Designing a nanobody against a bacterial SinR family protein

The target, a SinR family protein or one domain of it: MTTYIVGYDLTRKDGHDYTNLIDALKGFPNWWHCLDSTWIIISNQTSVEIRDALMTHMHKDDRLLVAQHTGSAAWFGFNDNCSDWLRKNL

The starting nanobody, numbered sequentially rather than by an antibody scheme: QVKLEESGGGLVQAGGSLRLSCAASERLDSPSPMAWFRQAPGAEREFVAVITWLGGITYYADSVKGRFTISRDNAKVTVYLQMNNLKREDTAVYFCAVGNSRLSPYDAKFTEYWGQGTQVTVSS

Predicted structure:
Amino acid sequence: MTTYIVGYDLTRKDGHDYTNLIDALKGFPNWWHCLDSTWIIISNQTSVEIRDALMTHMHKDDRLLVAQHTGSAAWFGFNDNCSDWLRKNL
Amino acid sequence: QVKLEESGGGLVQAGGSLRLSCAASERLDSPSPMAWFRQAPGAEREFVAVITWLGGITYYADSVKGRFTISRDNAKVTVYLQMNNLKREDTAVYFCAVGNSRLSPYDAKFTEYWGQGTQVTVSS
Repeated sequence: MTTYIVGYDLTRKDGHDYTNLIDALKGFPNWWHCLDSTWIIISNQTSVEIRDALMTHMHKDDRLLVAQHTGSAAWFGFNDNCSDWLRKNL
Repeated sequence: QVKLEESGGGLVQAGGSLRLSCAASERLDSPSPMAWFRQAPGAEREFVAVITWLGGITYYADSVKGRFTISRDNAKVTVYLQMNNLKREDTAVYFCAVGNSRLSPYDAKFTEYWGQGTQVTVSS
């Protein structure tokens, strides 16, 4: 299992346009979404496979980054559950 | 508030099968995965299976892979757990669960909504 940071800029305001994207992100074995536009996911897939799966649910003007987490992280300002998840999985 | 109602539990001999159902009282408005957990006497709740909102992706605990199958109906209000080749260690209260918007429901600590549970007892 590999840990990825996933960030996006979504250019549409209507939440209906991104229901399939959110469903796909919540389809990974483990995930964290305690920032507005940043997720952490755990998957056996490669960064290219993850990008390809997610981009099919995005508009042409959207932005997407998928980057592997390499073992160093620090954070501030999250509630206890969000922080506990980070301690457990990063 | 979503209410989750489990059914289909009972007593079954080892090697037998049961099918659990979980019905939401209302259609969910957000794309939330639904999961099954179980709790044996004196143990913590443990993850069993999860299915995504659209139903295309499933995951299973290693202890149940190949024996249990999670599915959901087309209206996305009912989730099923087909349990085959049951073993004594499968004896537990089985809970239906829905995750929140922030954290995966893989860990019981992060699950937002729970059913009341249905007892599954596997006899020798």

Every structure and outcome here is a computed prediction, and none comes from a binding experiment.

Problem: In the starting binder, Pro33 of CDR1 rests on target Lys26 and Trp31. In CDR3, Arg102 makes a backbone hydrogen bond with target His33 and touches Cys34, while Leu103 sits against target Trp32, Cys34, Asn81 and Trp85. What does P33A/R102Y/L103V do?

Solution: Predicted affinity decreases sharply, so the starting design remains the parent, the best so far on which each new design is built. The complex cannot be modelled reliably, and no single change can be blamed.

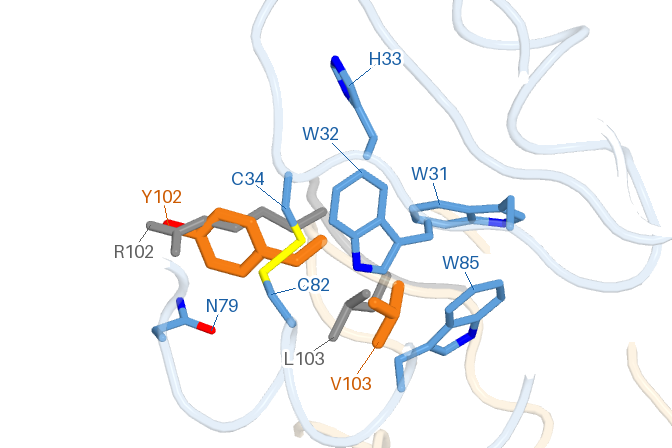
L103V and R102Y near target Trp32, His33, Cys34 and Trp85, with old side chains gray, new ones orange and target residues blue. In every panel, a dashed line is a polar contact in that particular model; the text counts only contacts that most of the models share.

Problem: Binder Leu103 lies against the target's Trp32 and Trp85, and Lys109 of CDR3 forms a salt bridge with target Asp84. How does L103E/K109H fare?

Solution: The predicted effect is strongly negative, with no dependable binding geometry, and the parent stays. Burying a charge beside tryptophans is probably costly, and a mostly neutral histidine may not sustain the salt bridge.

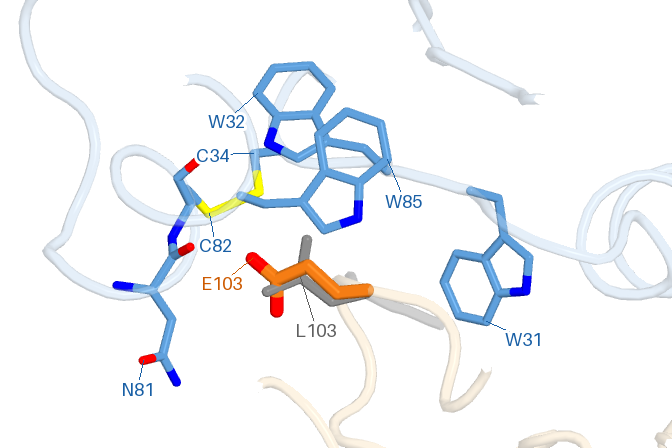
L103E among target Trp32, Cys34, Asn81 and Trp85.

Problem: Binder Ile57, in CDR2, touches only Gly27 on a target helix. What follows from I57Y?

Solution: This design is predicted to bind more tightly and becomes the parent. The tyrosine covers target Asp23, Ala24 and Gly27 and hydrogen-bonds to the target's His57. A flat ring likely suits the space left by small alanine and glycine residues, while its hydroxyl reaches a polar partner.

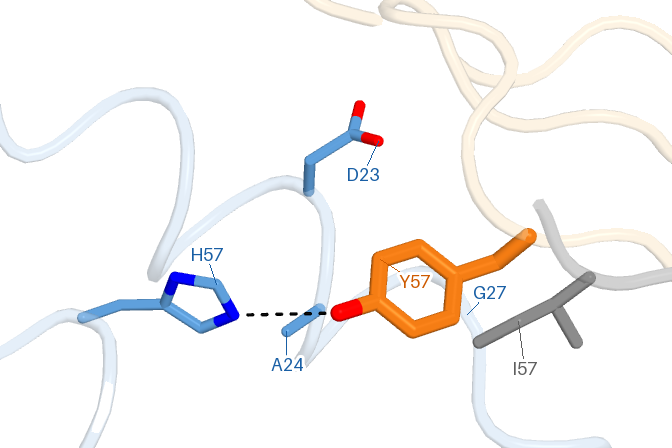
I57Y beside target Asp23, Ala24, Gly27 and His57.

Problem: Binder Ser101, in CDR3, only grazes target Lys26, Trp31 and His33. Does S101T matter?

Solution: Predicted affinity is essentially unchanged, and the parent is kept. Threonine merely brushes Lys26 and Trp31, so its extra methyl group seems to find little to do.

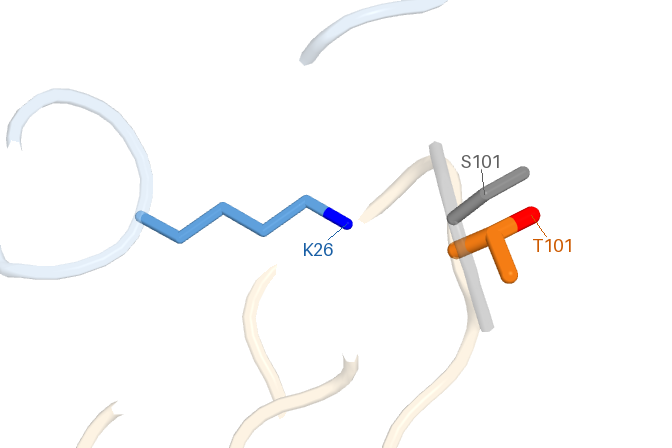
S101T near target Lys26.

Problem: Binder Tyr57 lies on the helix and bonds to target His57, while Leu103 contacts target Trp32, Cys34, Asn81 and Trp85. What happens with Y57F/L103V?

Solution: Predicted affinity decreases, and neither change is kept. Phenylalanine preserves the helix packing but has no hydroxyl for His57. The shorter valine still meets both tryptophans but loses Cys34 and Asn81. Either loss could be responsible, and new hydrogen bonds from binder Ser104 and Tyr106 evidently do not compensate.

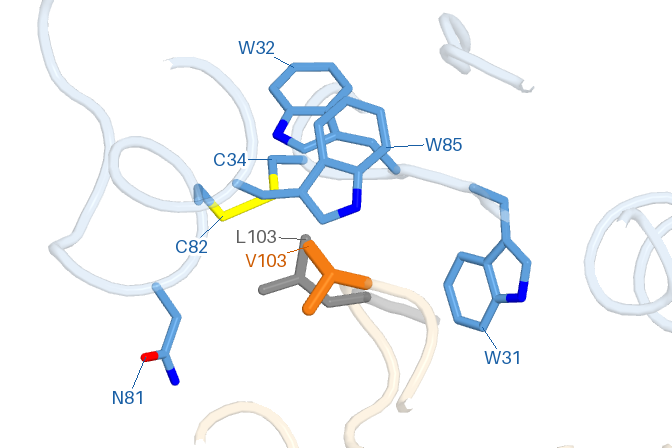
L103V among target Trp32, Cys34, Asn81 and Trp85.

Problem: The backbones of binder Pro31 (CDR1) and Arg102 bond to target Lys26 and His33, respectively, and Thr52 (CDR2) touches and hydrogen-bonds to target Asp23. Where does P31S/T52R/R102W lead?

Solution: The design is predicted to bind far more weakly and is dropped. Its placement on the target is too uncertain to read contacts from. Arginine might seem a natural partner for Asp23, but it or the new tryptophan may be too bulky.

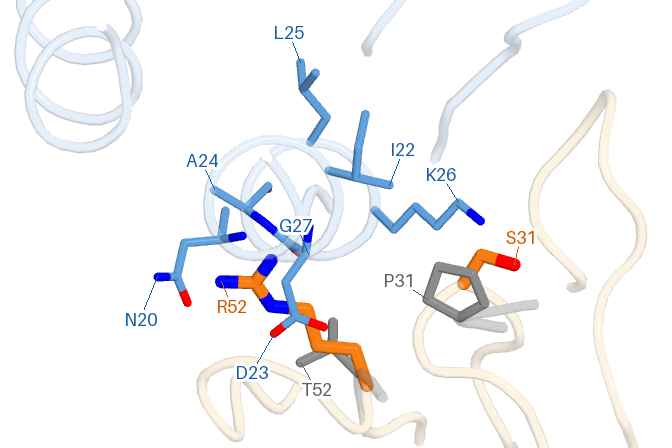
T52R and P31S, overlaid on the parent's pose, near target Asp23, Lys26 and Gly27.

Problem: Binder Arg102 pairs its backbone with that of target His33, and Phe110 of CDR3 leans on target Asn81 and Trp85. What is the effect of R102K/F110Y?

Solution: Predicted affinity increases, giving a new parent. Lysine keeps the backbone bond and touches Cys34. Tyrosine retains the ring's packing and adds a hydrogen bond to target Asp84, while binder Ser104 gains bonds to target Asn30 and Trp31. The added hydroxyl is a plausible contributor, though the two changes are not tested separately.

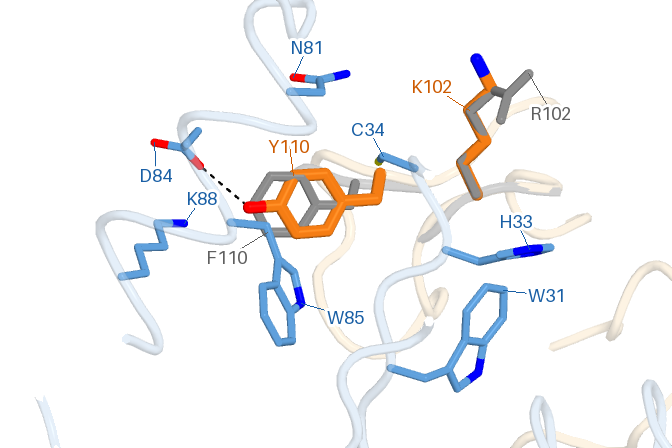
R102K and F110Y with target His33, Cys34, Asn81, Asp84 and Trp85.

Problem: Binder Leu54, in CDR2, covers target Thr19, Asn20 and Asp23, and its backbone bonds to Asp23. Leu103 and Tyr110 both contact target Asn81 and Trp85. How does L54P/L103M/Y110E compare?

Solution: There is a large negative predicted effect and no trustworthy model of the complex, so the parent stands. Proline lacks a backbone hydrogen to donate, and glutamate would replace a ring with a negative charge near target Asp84. Both could hurt, and methionine's share is unknown.

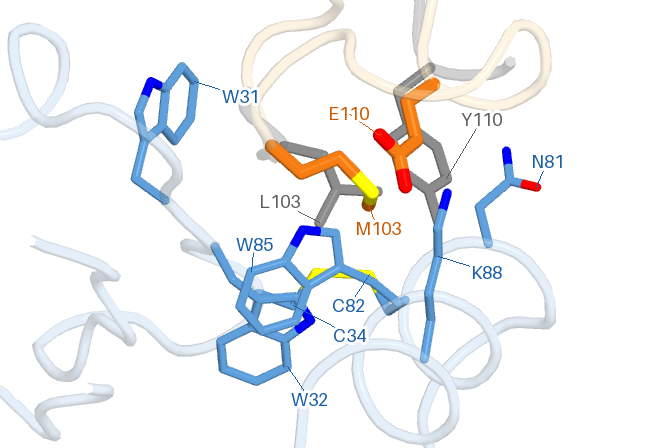
L103M and Y110E near target Trp32, Asn81, Trp85 and Lys88.

Problem: Binder Pro31 and Trp53 (CDR2) bond through their backbones to target Lys26 and Asp23, respectively, while Tyr106 (CDR3) scarcely reaches target Pro29. What comes of P31K/W53A/Y106L?

Solution: The predicted effect is positive, and this design takes over as the parent. Both backbone bonds survive, suggesting that neither needs the original side chain. Leucine settles against target Pro29 and Asn30. That closer fit may explain the gain, but the credit cannot be divided among the three changes.

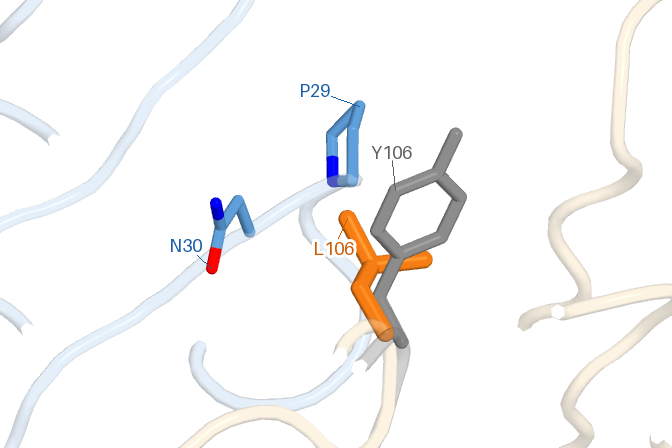
Y106L beside target Pro29 and Asn30.

Problem: Binder Lys102 and Ser104 make backbone bonds with target His33 and Trp31, and Ser104 also touches Asn30. Tyr110 packs on target Asn81 and Trp85 and bonds to Asp84 and the Trp85 backbone. What does K102N/S104V/Y110D bring?

Solution: Predicted affinity decreases steeply, and the design is set aside without a reliable pose. Branched valine may crowd the paired backbones, and aspartate may be repelled by Asp84, but these are guesses.

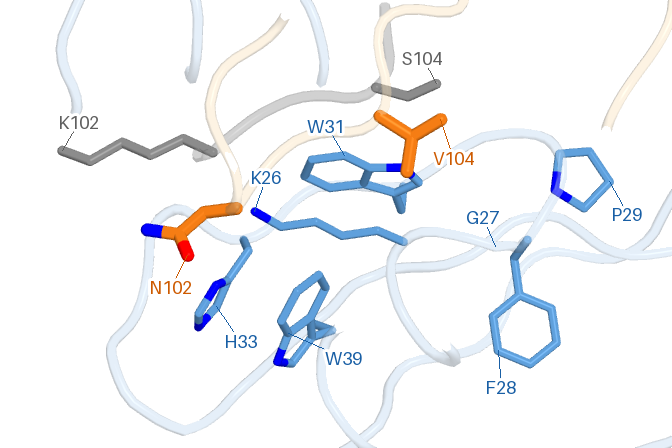
K102N and S104V, overlaid on the parent's pose, near target Pro29, Trp31 and His33.

Problem: Binder Asp107, in CDR3, forms a salt bridge with target Lys88. Does lengthening it with D107E make a difference?

Solution: The predicted effect is about neutral, and the parent is retained. Glutamate keeps the bridge but approaches the like-charged target Asp84. Binder Lys109 gains a bond to target Asn81, while binder Tyr57 loses its bond to target His57, so gains and losses may cancel.

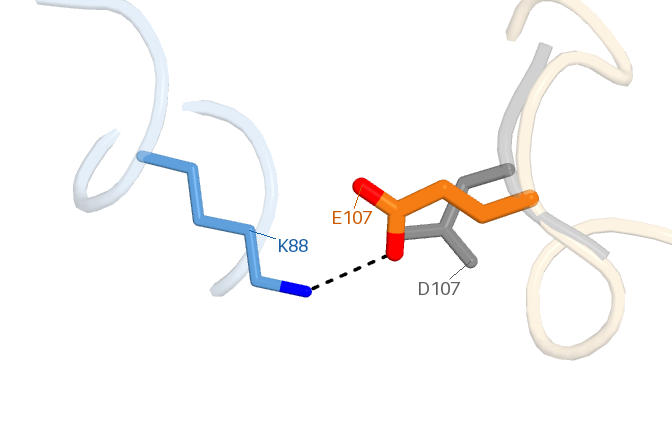
D107E beside target Lys88.

Problem: Binder Leu54 spans target Thr19, Asn20 and Asp23. In CDR3, Asn100 and Ser101 both lie at the fringe of target Trp31. How does L54H/N100V/S101R do?

Solution: It is predicted to bind more weakly, leaving the parent in place. Histidine keeps Thr19 and Asp23 but loses Asn20, and binder Leu106 slips off target Pro29. Valine and arginine remain peripheral. Poorer packing is a possible cause, although the changes could also affect loop shape.

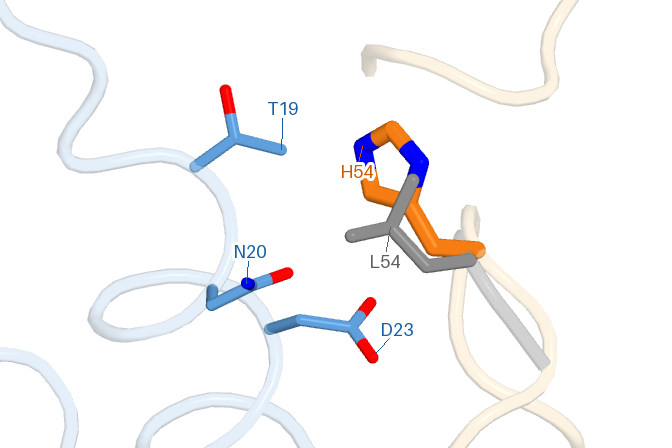
L54H beside target Thr19, Asn20 and Asp23.

Problem: Binder Tyr57 covers target Asp23, Ala24 and Gly27 and bonds to target His57. What happens when Y57M puts a flexible, nonpolar chain there?

Solution: Predicted affinity decreases greatly, so tyrosine stays. Methionine touches only Gly27, and binder Thr52 loses contact with target Lys26. Hydrophobicity alone apparently cannot replace the ring and hydroxyl.

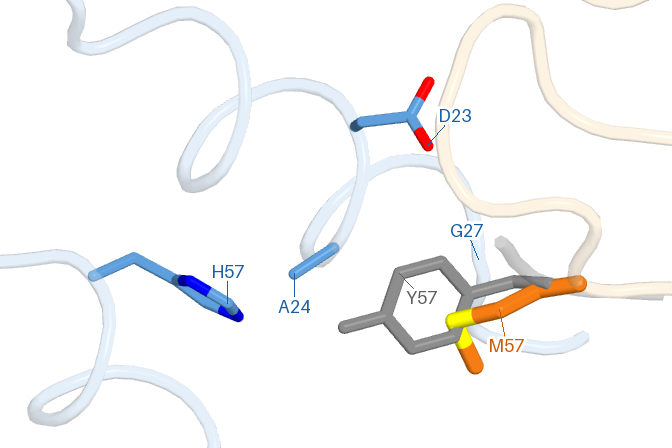
Y57M with target Asp23, Ala24, Gly27 and His57.

Problem: Among the residues under binder Tyr57 is the target's acidic Asp23. What does a positive charge, from Y57R, do here?

Solution: The predicted effect is strongly negative, and the parent is unchanged. Arginine forms no salt bridge and, like methionine, contacts only Gly27, with the same loss at binder Thr52. The site seems to reward shape more than charge.

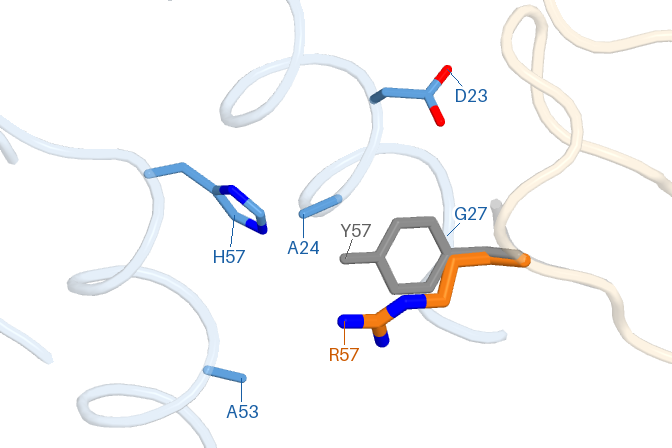
Y57R with target Asp23, Ala24, Gly27 and His57.

Problem: Binder Ser101 makes only glancing contact with target Lys26, Trp31 and His33. What if S101G removes its side chain?

Solution: Predicted affinity holds about steady, and the change is not adopted. Glycine's backbone bonds to Lys26, while binder Leu106 loses target Pro29. Together with the threonine result, this suggests that several small residues serve equally well.

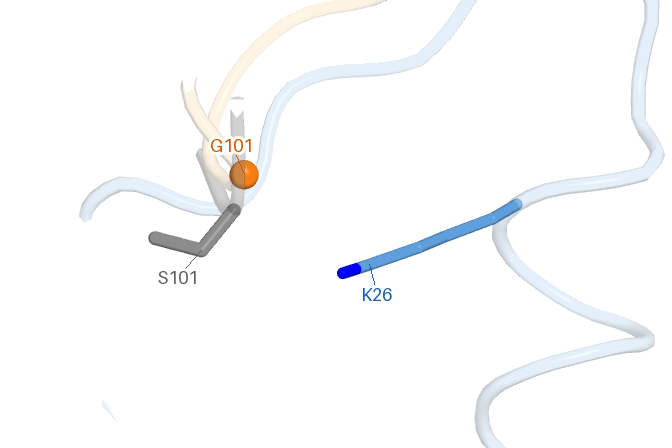
S101G near target Lys26.

Problem: Besides their backbone bonds, binder Lys102 packs on target His33 and Cys34, and Ser104 on target Asn30 and Trp31. What does K102G/S104G do?

Solution: Predicted affinity decreases, and the parent is kept. Both backbone bonds persist, but the packing at these positions disappears, though binder Pro105 now touches Trp31. The lost packing, or the extra flexibility of two glycines, likely accounts for the decline.

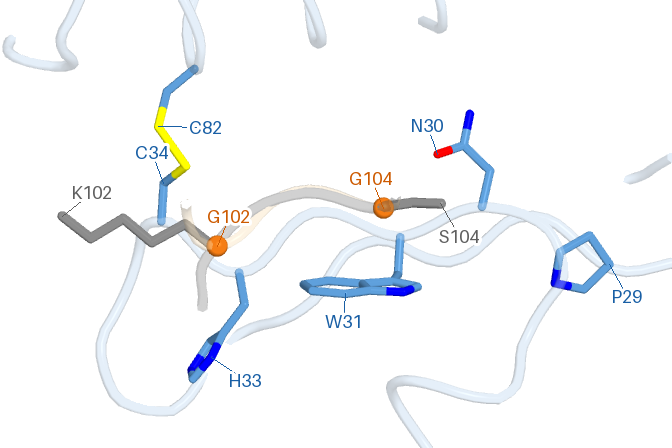
K102G and S104G near target Asn30, Trp31, His33 and Cys34.

The best design carries P31K/W53A/I57Y/R102K/Y106L/F110Y. Its interface is modelled with confidence, and it is predicted to bind far more tightly than the starting nanobody.

Its sequence: QVKLEESGGGLVQAGGSLRLSCAASERLDSKSPMAWFRQAPGAEREFVAVITALGGYTYYADSVKGRFTISRDNAKVTVYLQMNNLKREDTAVYFCAVGNSKLSPLDAKYTEYWGQGTQVTVSS

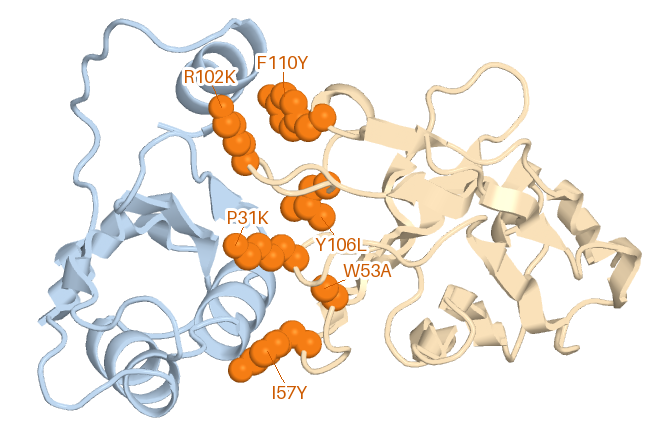
The whole final complex, with the target pale blue, the binder pale orange and side chains that differ from the start as orange spheres.

The predictions favor a binder that holds the target's Thr19 to Gly27 helix with CDR2, and the Asn30 to Cys34 stretch and Asn81 to Lys88 helix with CDR3. The clearest preference is for tyrosine at binder position 57, covering the helix and reaching target His57, where isoleucine, methionine and arginine all fare worse. Nearby, the favored design keeps Thr52 and Leu54 against target Asp23.

In CDR3, the evidence comes mostly from combined changes. It favors binder Lys102 and Ser104 for backbone pairing supported by packing, Leu103 against the target's Trp32 and Trp85, and Leu106 on its Pro29 and Asn30. Binder Tyr110 offers a ring to target Trp85 and a hydroxyl to Asp84, while binder Lys109 and an acidic residue at 107 complement target Asp84 and Lys88. Binder position 101 tolerates glycine, serine or threonine. The predictions argue against designs that shrink Leu103, put acids at 103 or 110, replace Leu54 with proline or histidine, or strip both 102 and 104 to glycine.